The target is a bacterial HD domain-containing protein. The site considered here is a surface of helices and loops that mixes charged and hydrophobic side chains.

Target sequence: MKQVKFTAMENGDQQDYDLLCESFEEYTSNLPKRILDGLIELKTAYEGYQISRYEHSLQTATRAYRNQENEETIVAALVHDIGGTLAPYNHGVLAAAILQPYVSEKICWIVEHHDLFMKYYCGHYLGLDRYAREKYREHPYYQATVDCCHNYDQNSFDPNYDTLPLEFFEPMVRKILARPRHHSPYLEE

Starting sequence of the 91-residue minibinder: GSANVNSPANIERAKPARAEARRLGQQLVKLAKDFKADPRYASPDNDRFADNIRAFAEKVLPMVEATDDEPILNRTGEEFKALMQIIRDRM

Modelled complex:
Amino acid sequence: MKQVKFTAMENGDQQDYDLLCESFEEYTSNLPKRILDGLIELKTAYEGYQISRYEHSLQTATRAYRNQENEETIVAALVHDIGGTLAPYNHGVLAAAILQPYVSEKICWIVEHHDLFMKYYCGHYLGLDRYAREKYREHPYYQATVDCCHNYDQNSFDPNYDTLPLEFFEPMVRKILARPRHHSPYLEE
Amino acid sequence: GSANVNSPANIERAKPARAEARRLGQQLVKLAKDFKADPRYASPDNDRFADNIRAFAEKVLPMVEATDDEPILNRTGEEFKALMQIIRDRM
């Protein structure tokens, strides 16, 4: 039987919640596939650029890989725009929420704030404050976020770049997402 | 329009790296084709997987022939090897 007996959580017993824990682990084991499928959905999102967000995501990850970044950073680079389909005004926050259990606090912070930092390149043409990132000038992750945006993100719109295919990154994605780096507070208890 | 700016030393250093990258890329194309043709692994997901890897190798192989940049040739060869291992791990 693959379902609990209760219809209200307060009426559950240990056997019910053991079943739910197993079901949760089975469901979360497919997270890498769901993430990879979500990236593929970005293939139609050009939004005026010369390459799709899918290709942009791959190029960002390829540049991080070739600059010898660790696997968490490479996967974060790959995933950083995945929220574009479901959270077009807040995609960095969505991507960071997805990654938060699996990557370091530093990498999660970079992904969460990358949209704000990217304004440095375009904000002055859009009626926005290109220096909005400066409110974080003293933050310990400020410079790392500047560097990731500059070296991997803002320059990843080149259709002629020798970008690696998604299949190159698939094992990294599966490895990073196989085990949470830390449990959420409600799951660890 | 510059005609020839390549130094003889750069061309000579690139030759073994280009030959190795070419060999590995050709092996990768063959491995991807063989994987797709093998009925033991036939599926829509594996077909896409094999086609995408083959397409990458076929796109990059002309670039291998066009460059005298030894670091790029060495990196490309390593990426070809990594992709071959990724196919083998899926078998």

The site includes the target's loop from P159 to P165, the helical residues E167, F168, E170 and P171 just beyond it, and the nearby Y65 and R66. All structures and effects on binding described here are computed, not measured. Each variant mutates the binder and is compared with the baseline, the best design up to that point.

Is I86K predicted to strengthen or weaken the complex with the target?

Result: Predicted to weaken it greatly. Binder I86, on helix 3, rests against the target's F168 and P171, and with lysine there the binder has no reliable placement. A charged group is probably a poor partner for these nonpolar rings. The starting design remains the baseline.

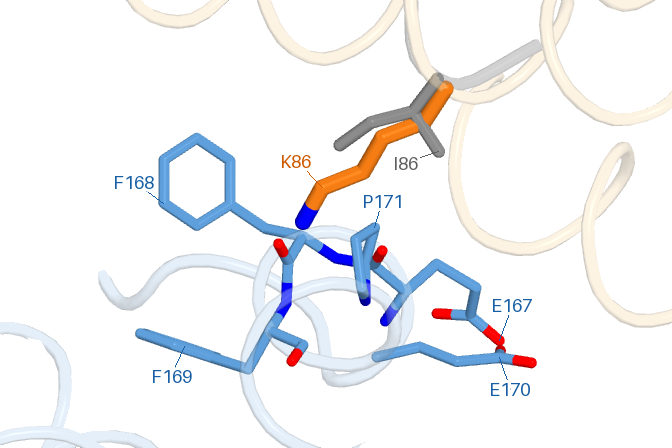
I86K laid onto the baseline pose, with the old side chain in gray, the new one in orange and target residues, including F168 and P171, in blue. The close-ups each come from a single predicted structure, whose polar contacts are dashed; the text goes by what most predictions agree on, which may be fewer bonds.

Is the variant with I53M and V60P likely to gain or lose affinity?

Result: Likely to lose a great deal, so neither mutation is kept. On binder helix 2, M53 meets target E167 as isoleucine does, and P60, like valine, only grazes target D162. Elsewhere, binder M63 leaves target D162 and binder R90 loses its salt bridge to target E170. Proline may distort the helix, though its effect cannot be separated from methionine's.

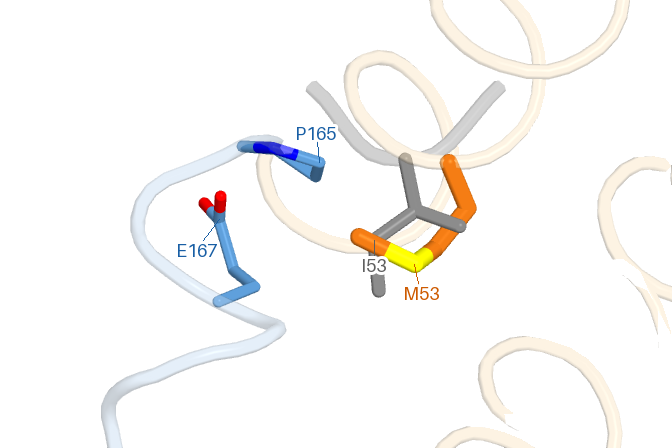
I53M beside target P165 and E167.

Are K59L and R75E together expected to enhance or reduce affinity?

Result: Expected to reduce it sharply, and the baseline stands. Binder K59 lightly brushes target P159 and Y161, while binder R75 lies against target R66 and forms a salt bridge with target D162. The variant yields no trustworthy pose. Reversing the charge at 75 could turn attraction to D162 into repulsion, but losing the lysine may also matter.

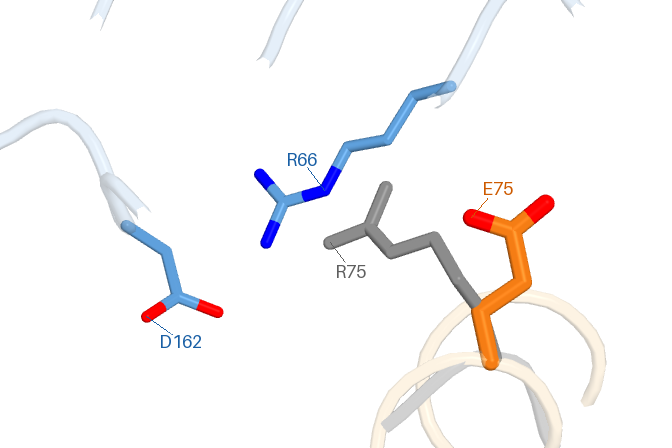
R75E laid onto the baseline pose, with target R66 and D162.

Is predicted binding worse or better with V60N?

Result: Better in the model. Valine hardly reaches target D162, whereas asparagine hydrogen-bonds to it, and an amide plausibly suits that carboxylate better. Other contacts shift too: binder R48 gains salt bridges to target E167 and E170, and binder F49 reaches E170, while binder M63 and R90 lose their respective contacts with target D162 and E170. V60N enters the baseline.

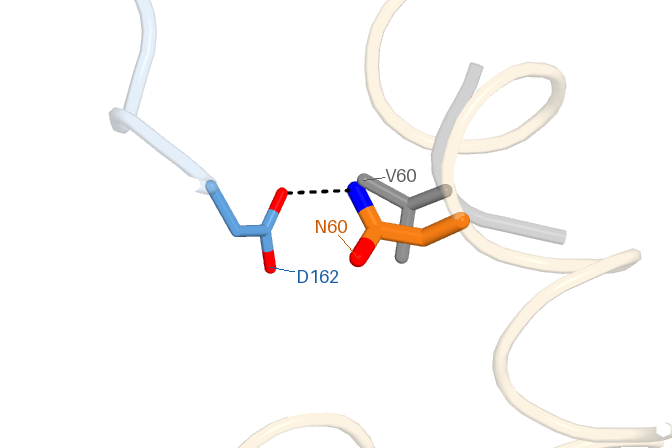
V60N beside target D162.

Does I53V strengthen or weaken the modelled complex?

Result: It weakens the modelled complex considerably, so I53 stays. Isoleucine packs against target E167, which the shorter valine scarcely reaches. Binder R48 and F49 also lose hold of target E170. New contacts, including binder D45 with target K33 and binder A82 with target F168, apparently do not compensate. Isoleucine's extra carbon may help seat helix 2 in this baseline.

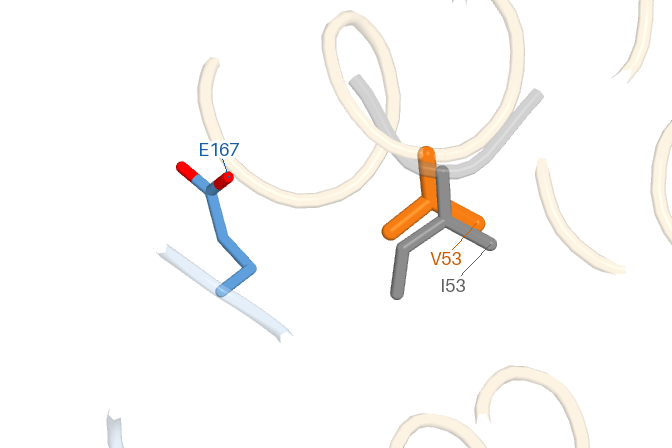
I53V beside target E167.

Is the E79W variant likely to gain or lose affinity for the target?

Result: Likely to lose heavily, and it is set aside. Binder E79, on helix 3, forms a salt bridge with target R66 and touches target L164, although it sits near the like-charged target D162. With tryptophan, no dependable complex emerges. The missing charge pair and the bulky ring are both plausible causes.

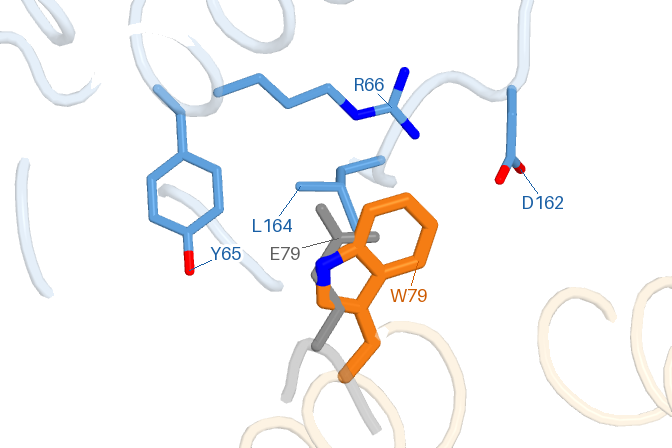
E79W with target Y65, R66, D162 and L164.

Is D34E expected to be affinity-enhancing or affinity-reducing?

Result: Expected to be reducing, so D34 is retained. Neither acid at this position on binder helix 1 makes a lasting contact with the target. Target E170 exchanges its contacts with binder R48 and F49 for a salt bridge with binder R90, but nothing at the mutated position explains the decline.

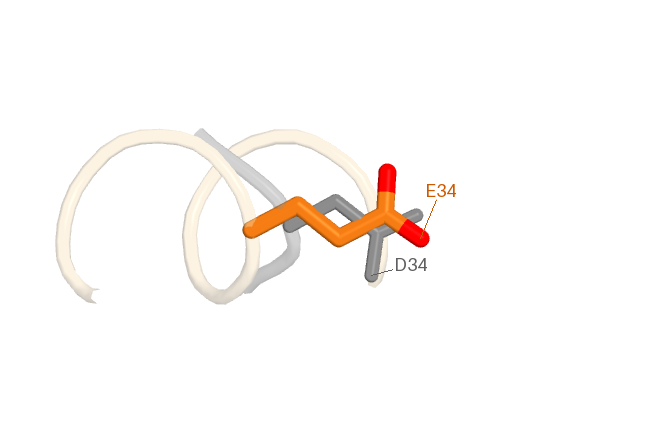
D34E, with no target residue near enough to draw.

Is computed binding worse or better with A82I?

Result: Computed to be better. Alanine on binder helix 3 only skims target F168, while isoleucine packs against it, with no other contact changing. The larger hydrophobic side chain probably fills spare room beside the aromatic ring. A82I joins V60N in the baseline.

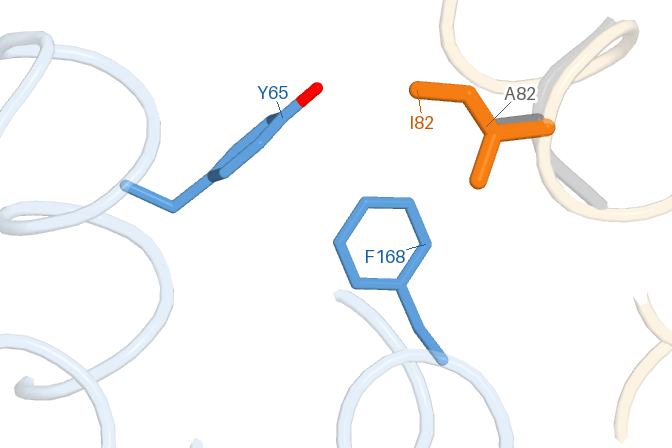
A82I with target Y65 and F168.

Are F49A and N60V together predicted to strengthen or weaken the complex?

Result: Predicted to strengthen it. Binder F49 touches target E167 and E170, and alanine keeps only the E167 contact. Binder N60 is by now only marginally in touch with target D162, as is the returning valine.

Elsewhere, binder K59 gains hydrogen bonds to the backbone of target P159 and Y161, and binder R48 leaves target E170 for target I40. Binder I53 loses its packing with target E167, and binder I86 with target P171. A smaller residue at 49 may let helix 2 settle differently, but neither mutation can be credited alone. The baseline now carries F49A and A82I, with valine back at 60.

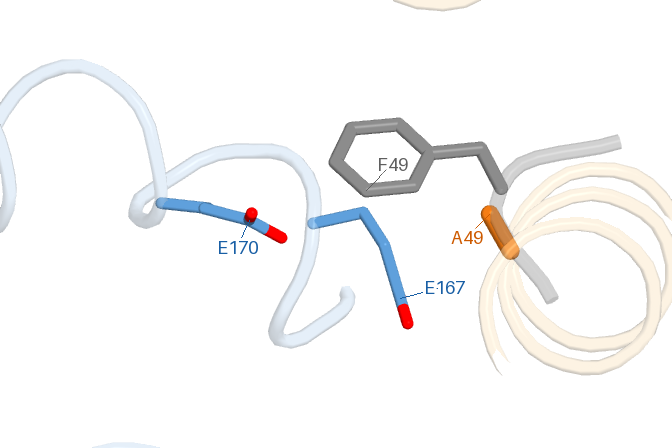
F49A with target E167 and E170.

Is the variant with A49K and V60H likely to gain or lose affinity?

Result: Likely to lose substantially, and neither is adopted. Binder K49 keeps alanine's contact with target E167 and adds a salt bridge to target E170. Binder H60 presses on target D162, which valine only grazes. However, binder R48 leaves target I40, binder F56 leaves D162, and binder K59 loses its hydrogen bond to target P159. The larger side chains may make their new contacts at the cost of helix 2's overall fit.

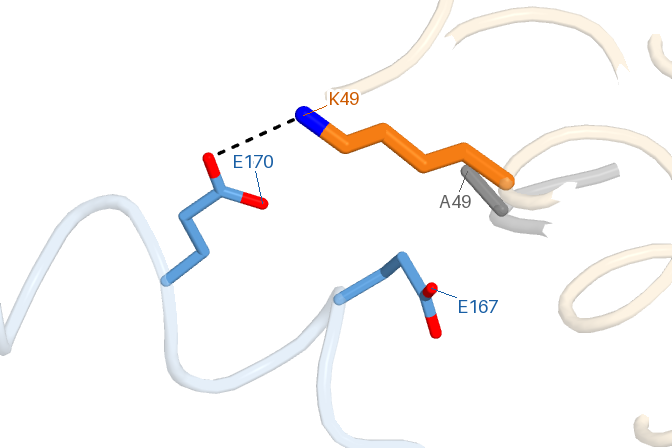
A49K with target E167 and E170.

Is the combination of K59M and L83Y expected to enhance or reduce affinity?

Result: Expected to reduce it greatly, leaving the baseline unchanged. Binder K59 hydrogen-bonds to the target's loop backbone, and binder L83 nestles against target P165 and F168. The variant cannot be placed with confidence. Methionine cannot donate lysine's hydrogen bonds, and tyrosine may be too large for leucine's space, so either could be responsible.

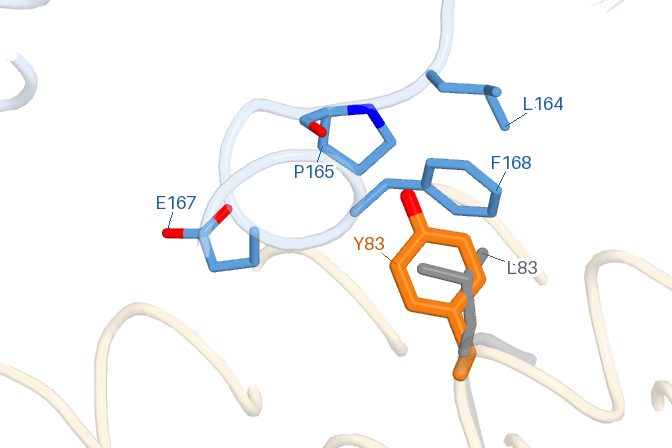
L83Y with target L164, P165, E167 and F168.

Is predicted binding worse or better with E79V and L83P?

Result: Predicted to be far worse, so both are dropped. In the baseline, binder E79 pairs with target R66 and binder L83 covers target P165 and F168, whereas the variant has no convincing binding mode. Valine removes the charge, and proline may disrupt helix 3 as well as its packing. Their separate shares are unknown.

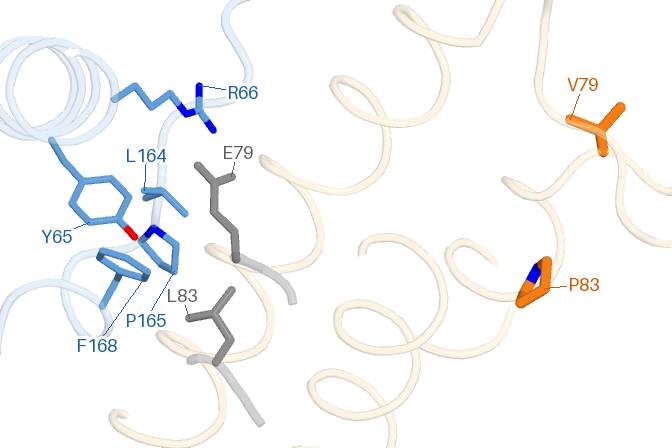
E79V and L83P laid onto the baseline pose, with target Y65, R66, L164, P165 and F168.

Does Y41F strengthen or weaken the modelled complex?

Result: It does neither appreciably in the model. This binder loop residue has no persistent target contact as tyrosine or as phenylalanine, which probably explains why its hydroxyl matters little. The baseline keeps Y41.

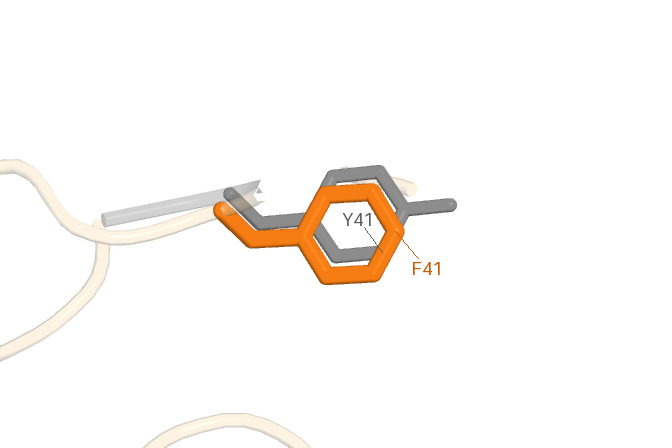
Y41F, with no target residue close enough to show.

Is the F56L variant likely to gain or lose affinity for the target?

Result: Likely to lose a great deal, so F56 stays. From binder helix 2, phenylalanine spreads across target D162, T163, L164 and P165, while leucine reaches only P165. Binder E79 picks up a contact with target Y65, but that seems a poor replacement for a broad ring lying along the loop.

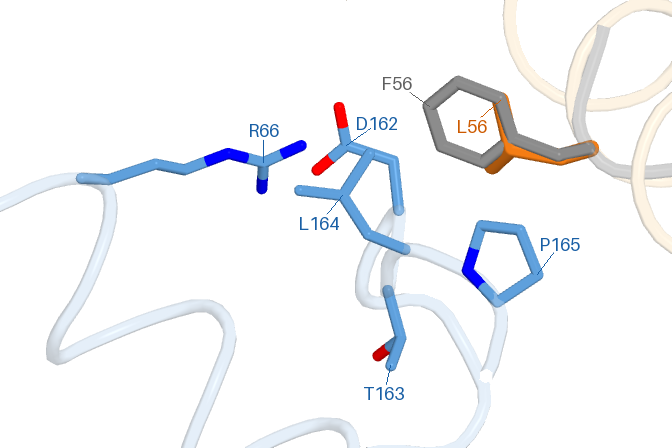
F56L with target R66 and D162 through P165.

Is A49L expected to be affinity-enhancing or affinity-reducing?

Result: Expected to be reducing, and A49 is kept. Both side chains touch target E167 and nothing else changes, so the contacts offer no explanation. A preference for a small residue would fit the phenylalanine and lysine comparisons too, although those also involve binder position 60.

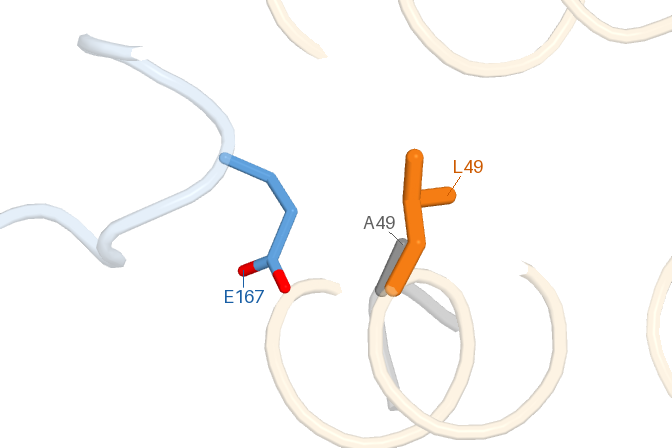
A49L beside target E167.

Is computed binding worse or better with K59N?

Result: Computed to be much worse, so K59 remains. Lysine hydrogen-bonds to the backbone of target P159 and Y161. The variant adopts a different pose, in which binder N59 hydrogen-bonds to target E71 and touches target K175. Asparagine is polar but short and uncharged, and it probably cannot hold the loop as lysine does.

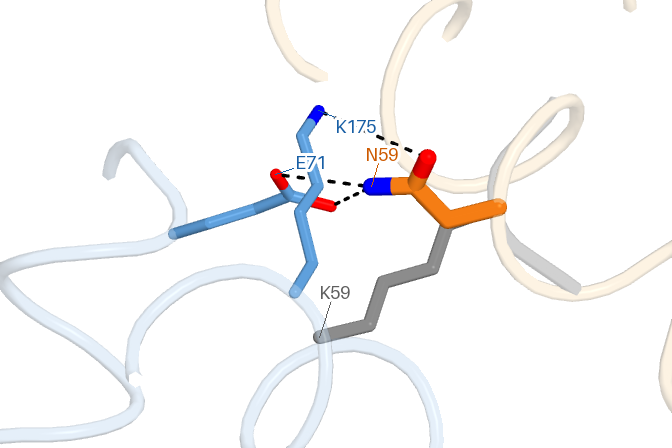
K59N with target E71 and K175, the baseline binder laid onto the variant's pose.

Are R48K and E79L together predicted to strengthen or weaken the complex?

Result: Predicted to weaken it severely, and neither is carried forward. Binder R48 rests on target I40, near the like-charged target K33, whereas K48 merely brushes target E167. Binder L79 keeps the contact with target L164 and adds target Y65 and F168, but gives up the salt bridge to target R66. Binder R75 also leaves R66, and binder M63 leaves target D162. Added hydrophobic contact apparently cannot cover these losses, though either mutation may contribute.

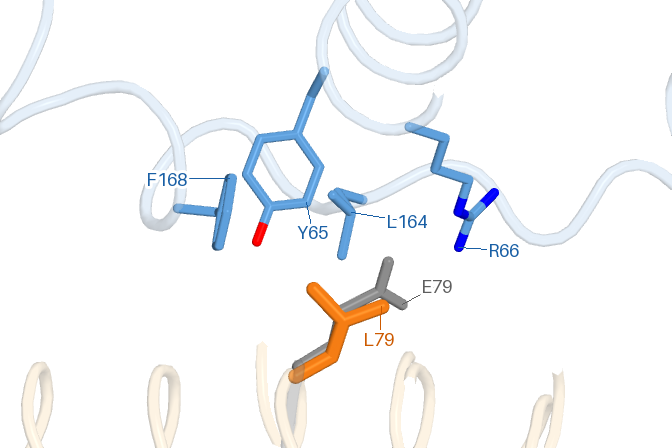
E79L with target Y65, R66, L164 and F168.

Is predicted binding worse or better with D45E and F56Y?

Result: Neither; it is predicted to be about the same, and the baseline holds. Binder D45 forms a salt bridge with target K33, which E45 hardly touches. Binder Y56 keeps the ring's packing on target T163, L164 and P165, loses target D162 and adds a hydrogen bond to target R66. Binder E79 also reaches target Y65. The mutations may each be neutral, or their effects may cancel.

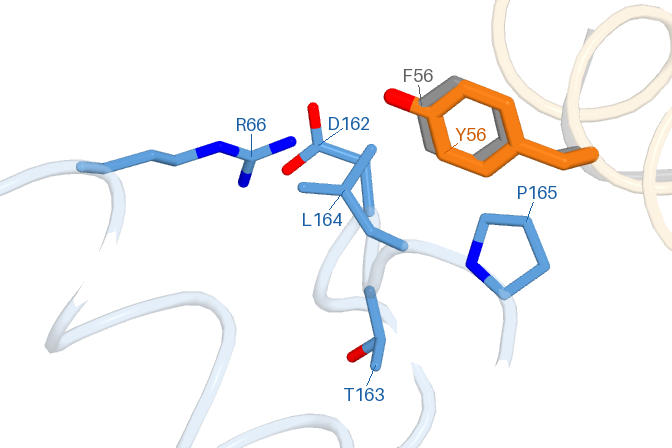
F56Y with target R66 and D162 through P165.

The best design of the series differs from the start by F49A and A82I. It is predicted to bind far better than the starting design, and its interface is modelled with confidence.

Final sequence: GSANVNSPANIERAKPARAEARRLGQQLVKLAKDFKADPRYASPDNDRAADNIRAFAEKVLPMVEATDDEPILNRTGEEFKILMQIIRDRM

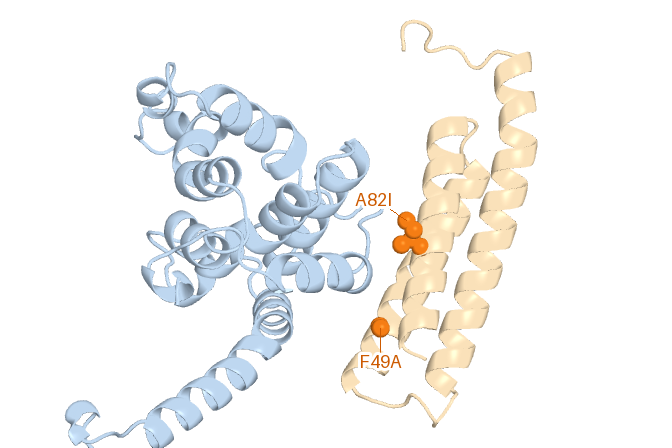
The whole final complex, with the target in pale blue, the binder in pale orange and the side chains changed by F49A and A82I as orange spheres.

Against this target, the predictions favor a binder whose helices 2 and 3 cover the nonpolar patch formed by target L164, P165 and F168. On helix 3, that means aliphatic side chains, I82, L83 and I86, gathered around target F168. On helix 2, it means an aromatic ring at 56 lying along the target's loop: phenylalanine serves, and tyrosine is tolerated at least alongside D45E.

Around this patch, the predictions favor matched polar groups. Binder K59 reaches the backbone of target P159 and Y161, and binder E79 and R75 pair with target R66 and D162, respectively. The final model also links binder D45 to target K33, binder N52 to target E167 and binder R90 to target E170, though no variant isolates their value. Alanine is favored over leucine at binder position 49, and isoleucine over valine at 53 in the baseline where they are compared. Position 60 accepts valine or asparagine, depending on its surroundings.

The predictions argue against lysine at binder position 86, leucine at 56, asparagine at 59 and hydrophobic replacements for E79. Proline in either contacting helix and charge reversal at 75 also look risky, although each appears only with another mutation. Added contacts alone do not ensure better predicted binding, particularly when the binder's hold on the target's loop or on target R66 loosens in exchange.